Shaping a nanobody interface against a putative nickel-responsive regulator

The starting design is a nanobody that sits across a helix, a loop and a strand of its target, a putative nickel-responsive regulator from the PVC group. Its CDR2 rests on the helix, while CDR3 runs along the strand and reaches the loop between them. All structures and outcomes described here come from computation, and none reflects a measurement of binding.

Target sequence: MKKSNTTAEAGIARLSLSLPNGLAAALDGLVKDKGAASRSALVADLVRDAVTEHRSRKGRQKIAGTVTLVYDHHARNLQAKLTDLQHGAEGLIVSVMHVHLSHHDCLEVLAVRGAAHKVRTLADRLGAVRGVKHAKLTITTTAEHQGQP

Starting nanobody sequence: EVQLVESGGGLVQPGGSLTLSCAASGFTVSNYRMAWYRQAPGKKRELVAGIFSTGVLRYMDSVKGRFTISRDNAKNSVYLQMNSLRAEDTAVYYCATSTNPGYYGVNYPGNLDLWGQGTLVTVSS

Computed backbone of the complex, before any changes:
């Protein structure tokens, strides 16, 4: 057995990092402001968050969140395009809230749940539709995120 | 620091081609929605093309079939291949994005907070 110690995969790695002085000072400010136990603890949290976000962009991880749209409901063919995209979302959309903000603008909030890549593709497609003035995806974490390293 | 730097502009005859480049530093372009905008003298900035993180594409109608937006993740760059150029394509071309990773729109320039300095394209005989 080349590696004599299989529990080392679950242990702690020691790393050295170099940061620009200004960024290092900002990191120390975050440690203080967030009440983190140490610089290493904060960095671990930041890396964990970044890894989780990366996996949700590429992976099959189930996510939940909202897509918020603002659009002109008088724009030619816009409602038909939005309806087609939502219809093709195949169970990603849990609920929809429609609000007429004014004579021209609709607010639409889509509650979404599903595989991360599908949700992000839906958000990209909605944001690309001509006439959509605002498109924002807000992702929440699931209980699985809270229990993982 | 985060930056976008455009290059590749120049003088070209009608019917000619140019490739514009947008090199990004300080962030990873594949995680964002990247857009090309242009501004002709006396006119407002207008969207030319967009490329979204998942590969979804957006083109203005007048450039469909003539322009192609693409991304090279290894070079952290976005490109605009412009073919069959016309006089009305003369403008300063800008690369732009929103630094808010949750923002998915490219259609309205007021929601984009990071812009390059621009590269001039002149189409003239």
């Amino acid at each position: 057995m080349k590696k004599s110690n299989t529990t080392a995969e679950a242990g702690i790695a020691r790393l050295s990092l170099s940061l620009p002085n200004g960024l290092a000072a900002a990191l120390d400010g975050l440690v203080k402001d967030k009440g983190a136990a140490s610089r290493s603890a904060l960095v671990a949290d930041l890396v964990r968050d970044a890894v989780t976000e990366h996996r949700s962009r590429k992976g099959r991880q189930k996510i939940a969140g909202t897509v918020t749209l603002v659009y002109d409901h008088h724009a030619r063919n816009l409602q038909a395009k939005l309806t087609d995209l939502q219809h093709g979302a195949e169970g990603l959309i849990v609920s929809v809230m429609h609000v007429h903000l004014s004579h021209h603008d609709c607010l639409e909030v889509l509650a979404v749940r599903g595989a991360a890549h599908k949700v992000r593709t839906l958000a990209d497609r909605l944001g690309a539709v001509r006439g959509v003035k605002h498109a924002k995806l807000t992702i929440t974490t699931t209980a699985e995120h809270q229990g993982q390293p | 620091e985060v930056q976008l730097v455009e290059s590749g502009g120049g003088l070209v005859q009608p019917g000619g081609s140019l490739t514009l480049s947008c090199a990004a530093s300080g962030f990873t372009v594949s995680n964002y929605r990247m857009a090309w905008y242009r501004q002709a003298p006396g006119k407002k900035r207008e969207l030319v093309a967009g490329i979204f993180s998942t590969g979804v594409l957006r083109y203005m109608d007048s450039v469909k079939g003539r322009f192609t937006i693409s991304r090279d993740n290894a070079k952290n760059s976005v490109y605009l291949q412009m073919n069959s150029l016309r006089a009305e394509d003369t403008a300063v071309y800008y690369c732009a994005t929103s630094t808010n990773p949750g923002y998915y729109g490219v259609n309205y320039p007021g929601n984009l907070d990071l812009w390059g300095q621009g590269t001039l394209v002149t189409v003239s005989s």

Residues are numbered sequentially along each chain, without an antibody numbering scheme. Binder residues F52, T54 and V56 surround D124 on the target helix, and the binder's framework residue D61 forms a salt bridge with target R130. In CDR3, G102 and Y104 make backbone-to-backbone hydrogen bonds with target L137 and A135, respectively. Each design is made from the template, the best design so far, which is initially this starting sequence.

The change N111E, in CDR3, is predicted to be harmless but brings no gain, so it is not kept. The asparagine hydrogen bonds to the backbone of target K133, whereas the glutamate only grazes K133 and H134. Binder Y103 also loses its bond to that backbone, suggesting that neither bond is essential.

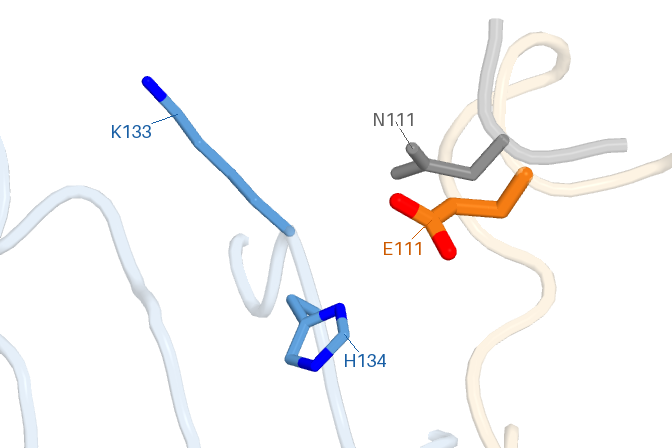
N111E is shown beside target K133 and H134, with the old side chain in gray, the new one in orange and target residues in blue. Throughout, dashed lines are the polar contacts of just the one model drawn; only those that persist from model to model count as bonds in the text.

F52V/S53I, in CDR2, gives a poorer predicted binder. In the template, the F52 ring lies against target D124, G127 and A128, while binder S53 makes little contact. Glycine and alanine leave a shallow patch on a helix that a flat ring can cover and a valine may struggle to reach. This is only an inference, since the design cannot be placed reliably and two positions change together.

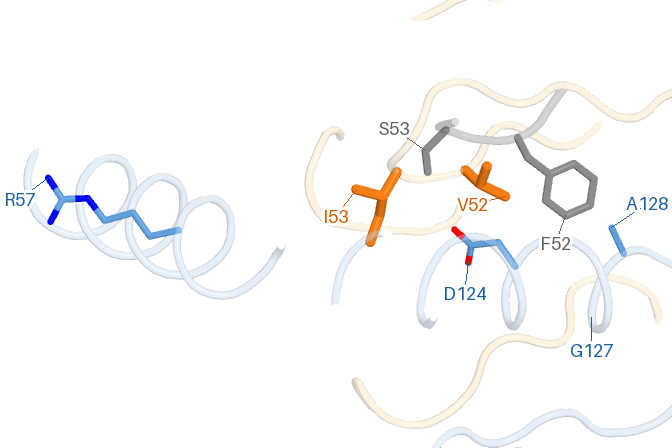
F52V/S53I is shown with target R57, D124, G127 and A128.

With V56E/N107F, predicted affinity decreases sharply, and the binding arrangement becomes uncertain. In the template, V56 of CDR2 rests against target D124 and R125, and N107 of CDR3 hydrogen bonds to the backbone of target V129 and V132. Glutamate would bring a negative charge near the aspartate, while phenylalanine cannot replace the amide's hydrogen bonds. Either could account for the loss.

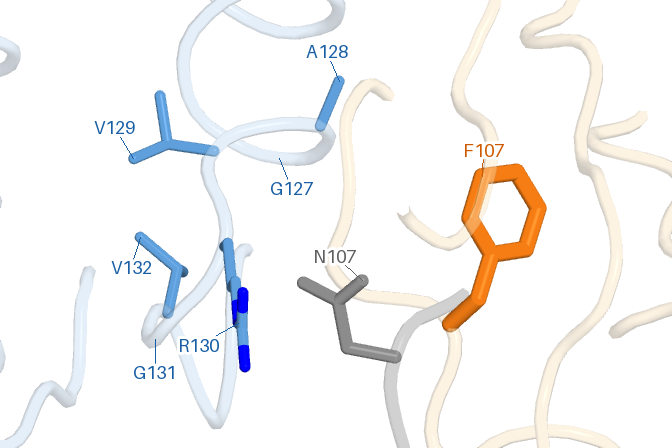
N107F is laid onto the template's pose beside target residues G127 through V132.

The CDR3 pair G102Q/G105Y is a predicted loss. Both glycines lie along the target strand, where binder G102 pairs with the backbone of target L137 and binder G105 lightly touches target G127 and A135. Added side chains may crowd this close approach or alter the loop's shape, though there is no dependable structure to show it.

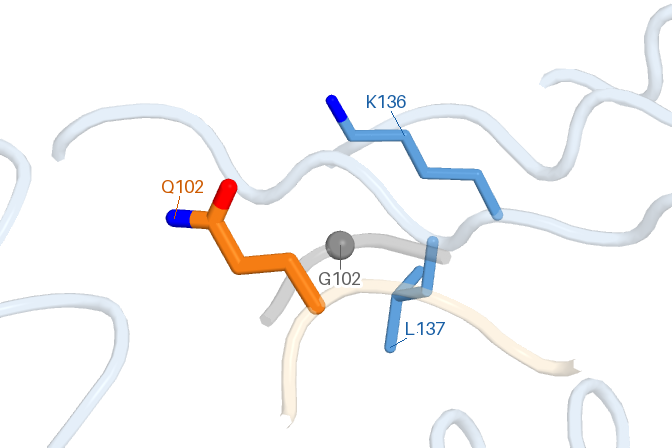
G102Q appears next to target K136 and L137.

Y108N leaves predicted affinity about the same, and the template stands. The CDR3 tyrosine lies against target V132 and K133, while the smaller asparagine only brushes K133. Binder N31 also loses its packing against target R57. These contacts appear to contribute little in this setting.

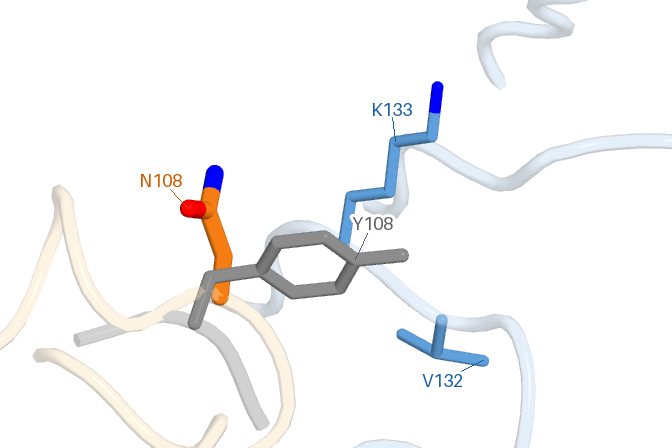
Y108N is shown with target V132 and K133.

G105I on its own is predicted to be very harmful. The glycine has only slight contact with target G127 and A135, yet replacing it leaves the nanobody without a reliable placement. Its value probably lies in having no side chain, which may let CDR3 approach the strand or adopt a shape that a branched residue resists. A position with little contact does not necessarily have room to spare.

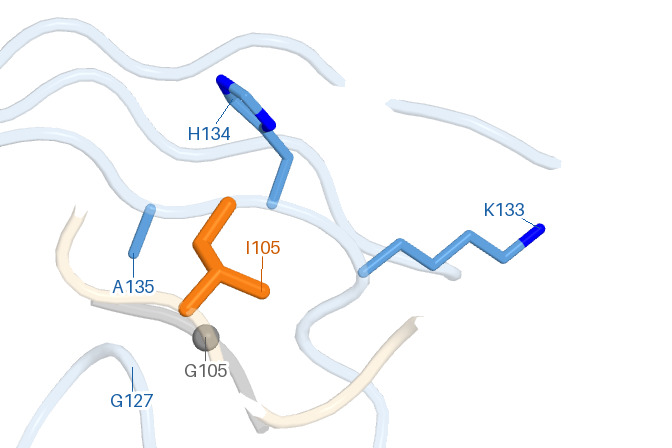
G105I is shown among target G127, K133, H134 and A135.

N31G/Y104V is predicted to bind better and becomes the template. In CDR1, glycine gives up the packing and backbone hydrogen bond that N31 makes with target R57. In CDR3, valine keeps the backbone pairing with target A135 and the packing against A123 and A135, but sheds the tyrosine's hydrogen bond to target R120 and its contacts with D124 and L137. Lost contacts do not themselves explain a gain. A compact nonpolar side chain may fit better by the two alanines, although the effects of the two changes cannot be separated.

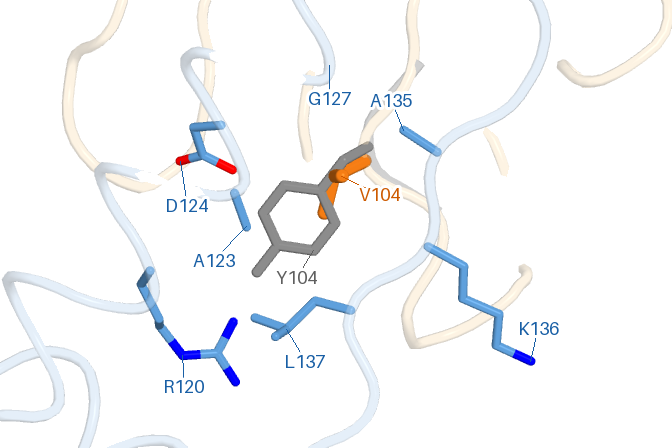
Y104V is shown with nearby target residues, including R120, A123, D124, A135 and L137.

F52V/N111H brings a large predicted loss. Valine retains contact with target D124 but no longer covers G127 and A128, while the histidine touches and hydrogen bonds to target H134. The nanobody shifts, bringing its L57 onto the helix and its Y103 against target K136. Binder T54 meanwhile loses its hydrogen bonds to target D124 and its contact with R120. The new contacts apparently do not make up for the disturbed hold of CDR2 on the helix.

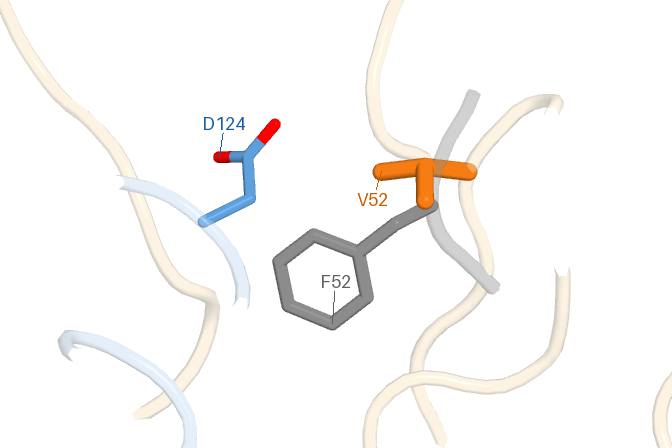
F52V is shown beside target D124, with the template binder laid onto the new pose.

G31S/F52R is a much poorer predicted binder, for which no trustworthy pose emerges. Binder G31 only skims target R57, so the loss of the ring over target D124, G127 and A128 is the likelier cause. Arginine could in principle pair with the aspartate, but a flexible, charged side chain seems a poor cover for the small nonpolar patch beside it.

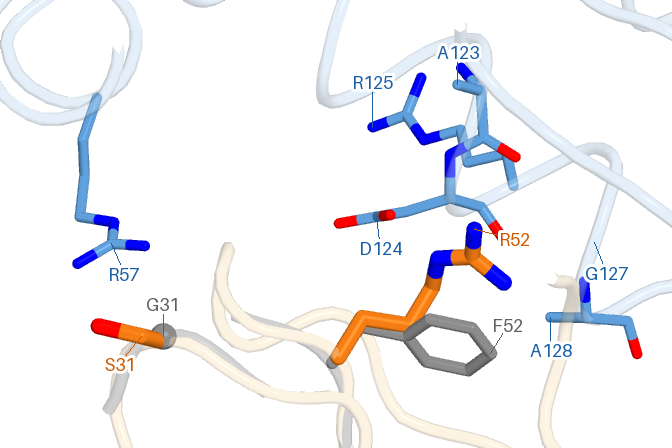
G31S/F52R is laid onto the template's pose near target residues including R57, D124, G127 and A128.

Predicted affinity increases with T54S/N111E, and both changes pass into the template. Serine preserves the threonine's side-chain and backbone hydrogen bonds to target D124 and its packing against T121 and D124, giving up only the contact with R120. Glutamate trades the bond to the target K133 backbone for packing against K133 and H134, with hydrogen bonds to H134 and the A135 backbone.

Other parts of CDR3 engage as well. The backbone of binder P101 bonds to target R120, binder G105 pairs with the backbone of target A135, and binder Y103 moves its contact from target A135 to K136. Because N111E is neutral in the starting design, any benefit from it probably depends on the changes around it.

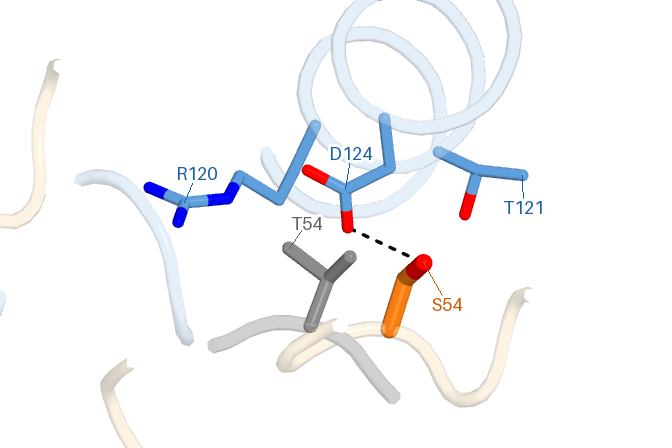
T54S is shown with target R120, T121 and D124.

P101G is predicted to be harmful. The backbone of this CDR3 proline accepts hydrogen bonds from target R57 and R120, whereas glycine makes no lasting contact, and the pairing of binder G105 with target A135 also disappears. Glycine has the same carbonyl group, so proline's contribution is probably rigidity that holds the loop in position.

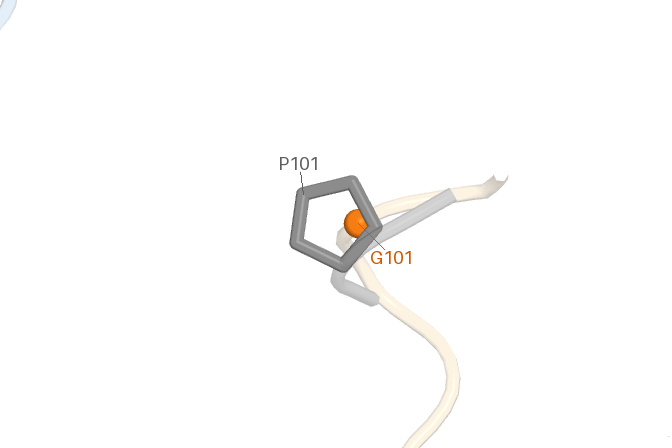
P101G is shown with the template binder laid onto the new pose and no target residue near enough to draw.

The design carrying V56W/N107I is predicted to bind far worse and cannot be positioned with confidence. Tryptophan may be too bulky for the place valine occupies against target D124 and R125. Isoleucine has no polar group to maintain the asparagine's bonds to the backbone of target V129 and V132. The share of each change is unknown.

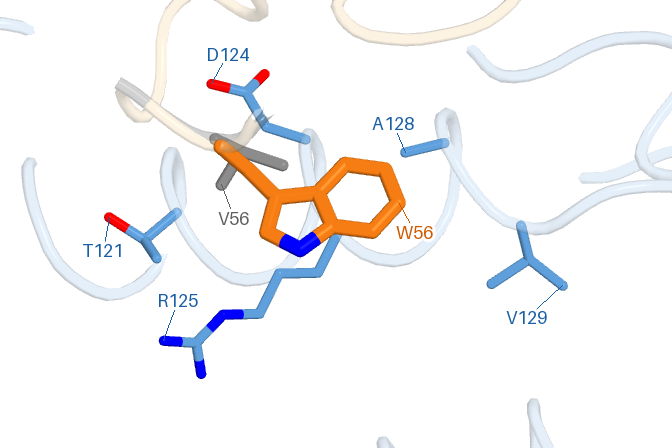
V56W is laid onto the template's pose beside target T121, D124, R125, A128 and V129.

Predicted affinity decreases with E111M. Methionine makes only glancing contact with target K133 and H134 and loses the glutamate's hydrogen bonds to H134 and the A135 backbone. The bond from binder P101 to target R120 goes too. As the two side chains have similar reach, the result suggests that the polar tip is what matters in this template.

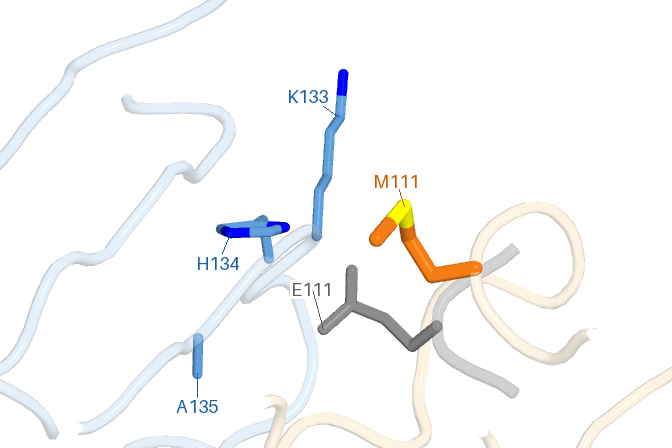
E111M appears beside target K133, H134 and A135.

S53G/N107V is a severe predicted loss, with no reliable binding arrangement. Binder S53 scarcely meets target R120 and D124, although a glycine there could loosen CDR2. Valine removes the amide that bonds to the backbone of target V129 and V132. Phenylalanine, isoleucine and valine at binder position 107 all accompany large losses, which points to those bonds, but each comes with a second change.

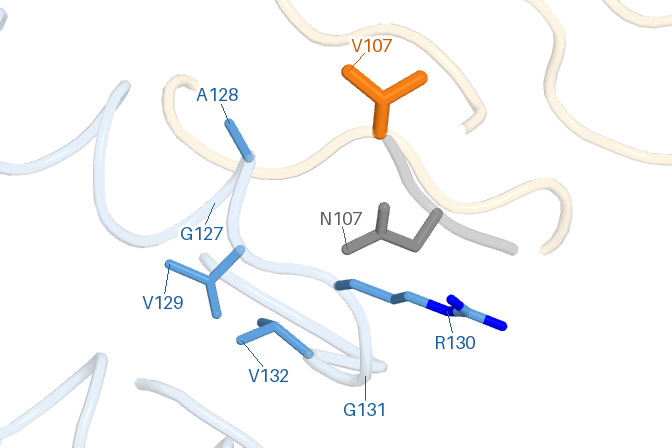
N107V is laid onto the template's pose alongside target residues G127 through V132.

V104Y/E111N, which restores two starting residues, is predicted to bind worse. Tyrosine regains its hydrogen bond to target R120 and its contacts with D124 and L137. Asparagine bonds to the target K133 backbone, as binder Y103 again does, in place of the glutamate's bonds to target H134 and A135. Meanwhile, binder P101, Y103 and G105 lose their respective interactions with target R120, K136 and A135. The valine and glutamate may therefore work together to seat CDR3 along the strand.

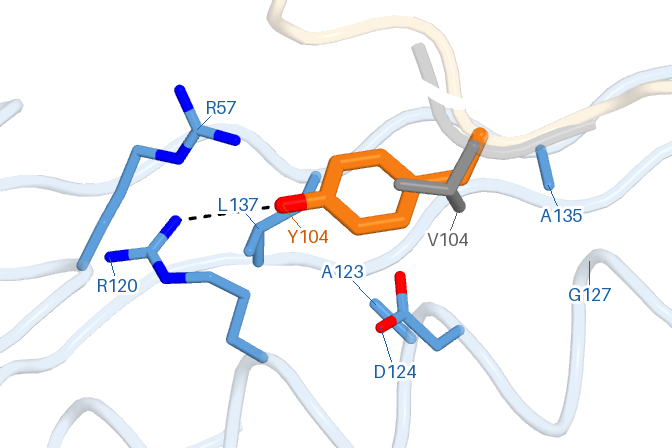
V104Y is shown among target residues including R120, A123, D124, A135 and L137.

G31N/G102I yields a poorer predicted binder. Asparagine adds faint contact with target H54 and K58, where glycine has no stable partner. Isoleucine keeps the backbone pairing with target L137 and adds packing against K136. These contacts do not explain the loss, although both replacements of G102 are consistent with a loop that prefers glycine.

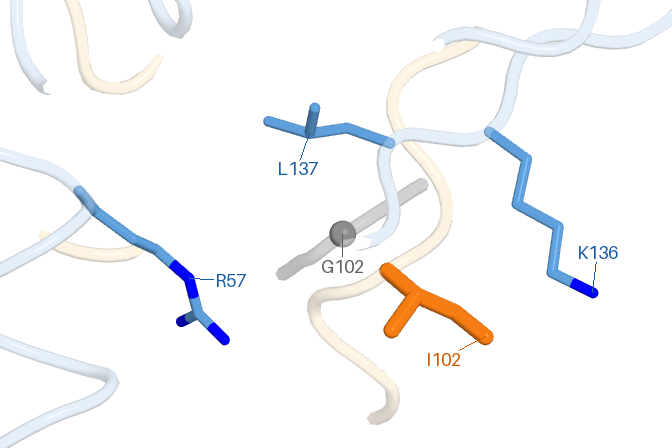
G102I is shown with target R57, K136 and L137.

Y103V is predicted to be helpful and is kept. Tyrosine and valine at this CDR3 position both lie against target K136, so the contacts offer no clear reason. One possibility is that valine, which favors an extended backbone, supports the pairing of its neighbors with the target strand.

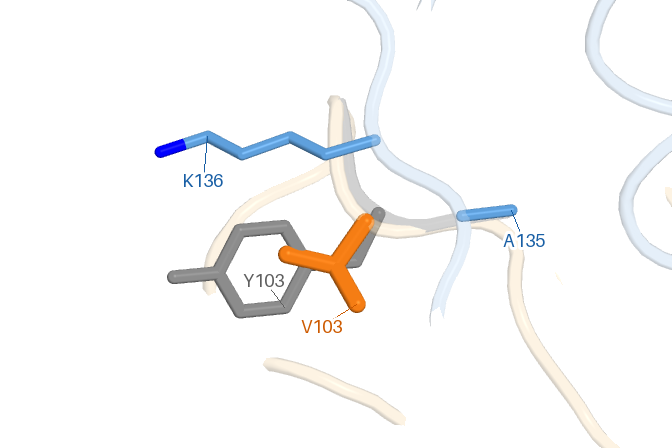
Y103V appears next to target A135 and K136.

The best design overall carries N31G/T54S/Y103V/Y104V/N111E. It is predicted to bind far better than the starting nanobody, and its interface is modelled with confidence.

Final nanobody sequence: EVQLVESGGGLVQPGGSLTLSCAASGFTVSGYRMAWYRQAPGKKRELVAGIFSSGVLRYMDSVKGRFTISRDNAKNSVYLQMNSLRAEDTAVYYCATSTNPGVVGVNYPGELDLWGQGTLVTVSS

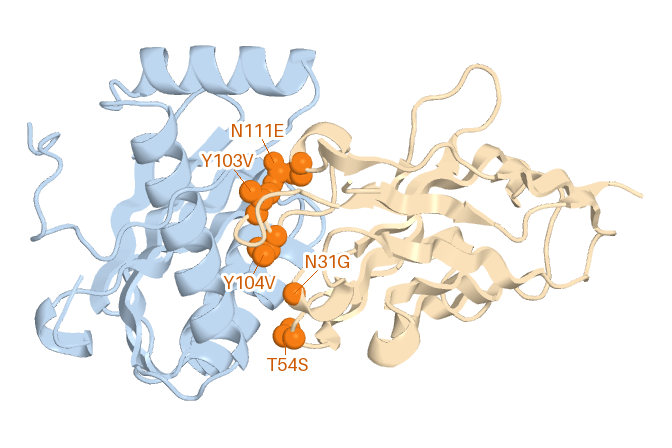
The final complex is shown with the target in pale blue, the binder in pale orange and the side chains that differ from the start as orange spheres.

Against this target, the predictions favor a CDR3 that pairs its backbone with the strand at target A135 and L137. The preferred binder segment has proline at 101, glycines at 102 and 105, and compact valines at 103 and 104. Polar side chains complete this hold, with binder N107 bonding to the backbone of the target loop and binder E111 engaging target H134 and A135. On the helix, the favored binder has an aromatic ring at 52 over target G127 and A128, a small hydroxyl side chain at 54 for target D124, and a modest nonpolar residue at 56. The salt bridge from binder D61 to target R130 persists, but its importance is untested.

The predictions argue most directly against bulk at binder position 105, flexibility at 101 and a nonpolar replacement for E111. Paired changes also caution against removing the ring at 52 or the amide at 107, enlarging 102, or placing an acidic or bulky residue at 56. Overall, they favor a close backbone fit supported by well-placed hydrogen bonds over larger side chains that simply touch more of the target.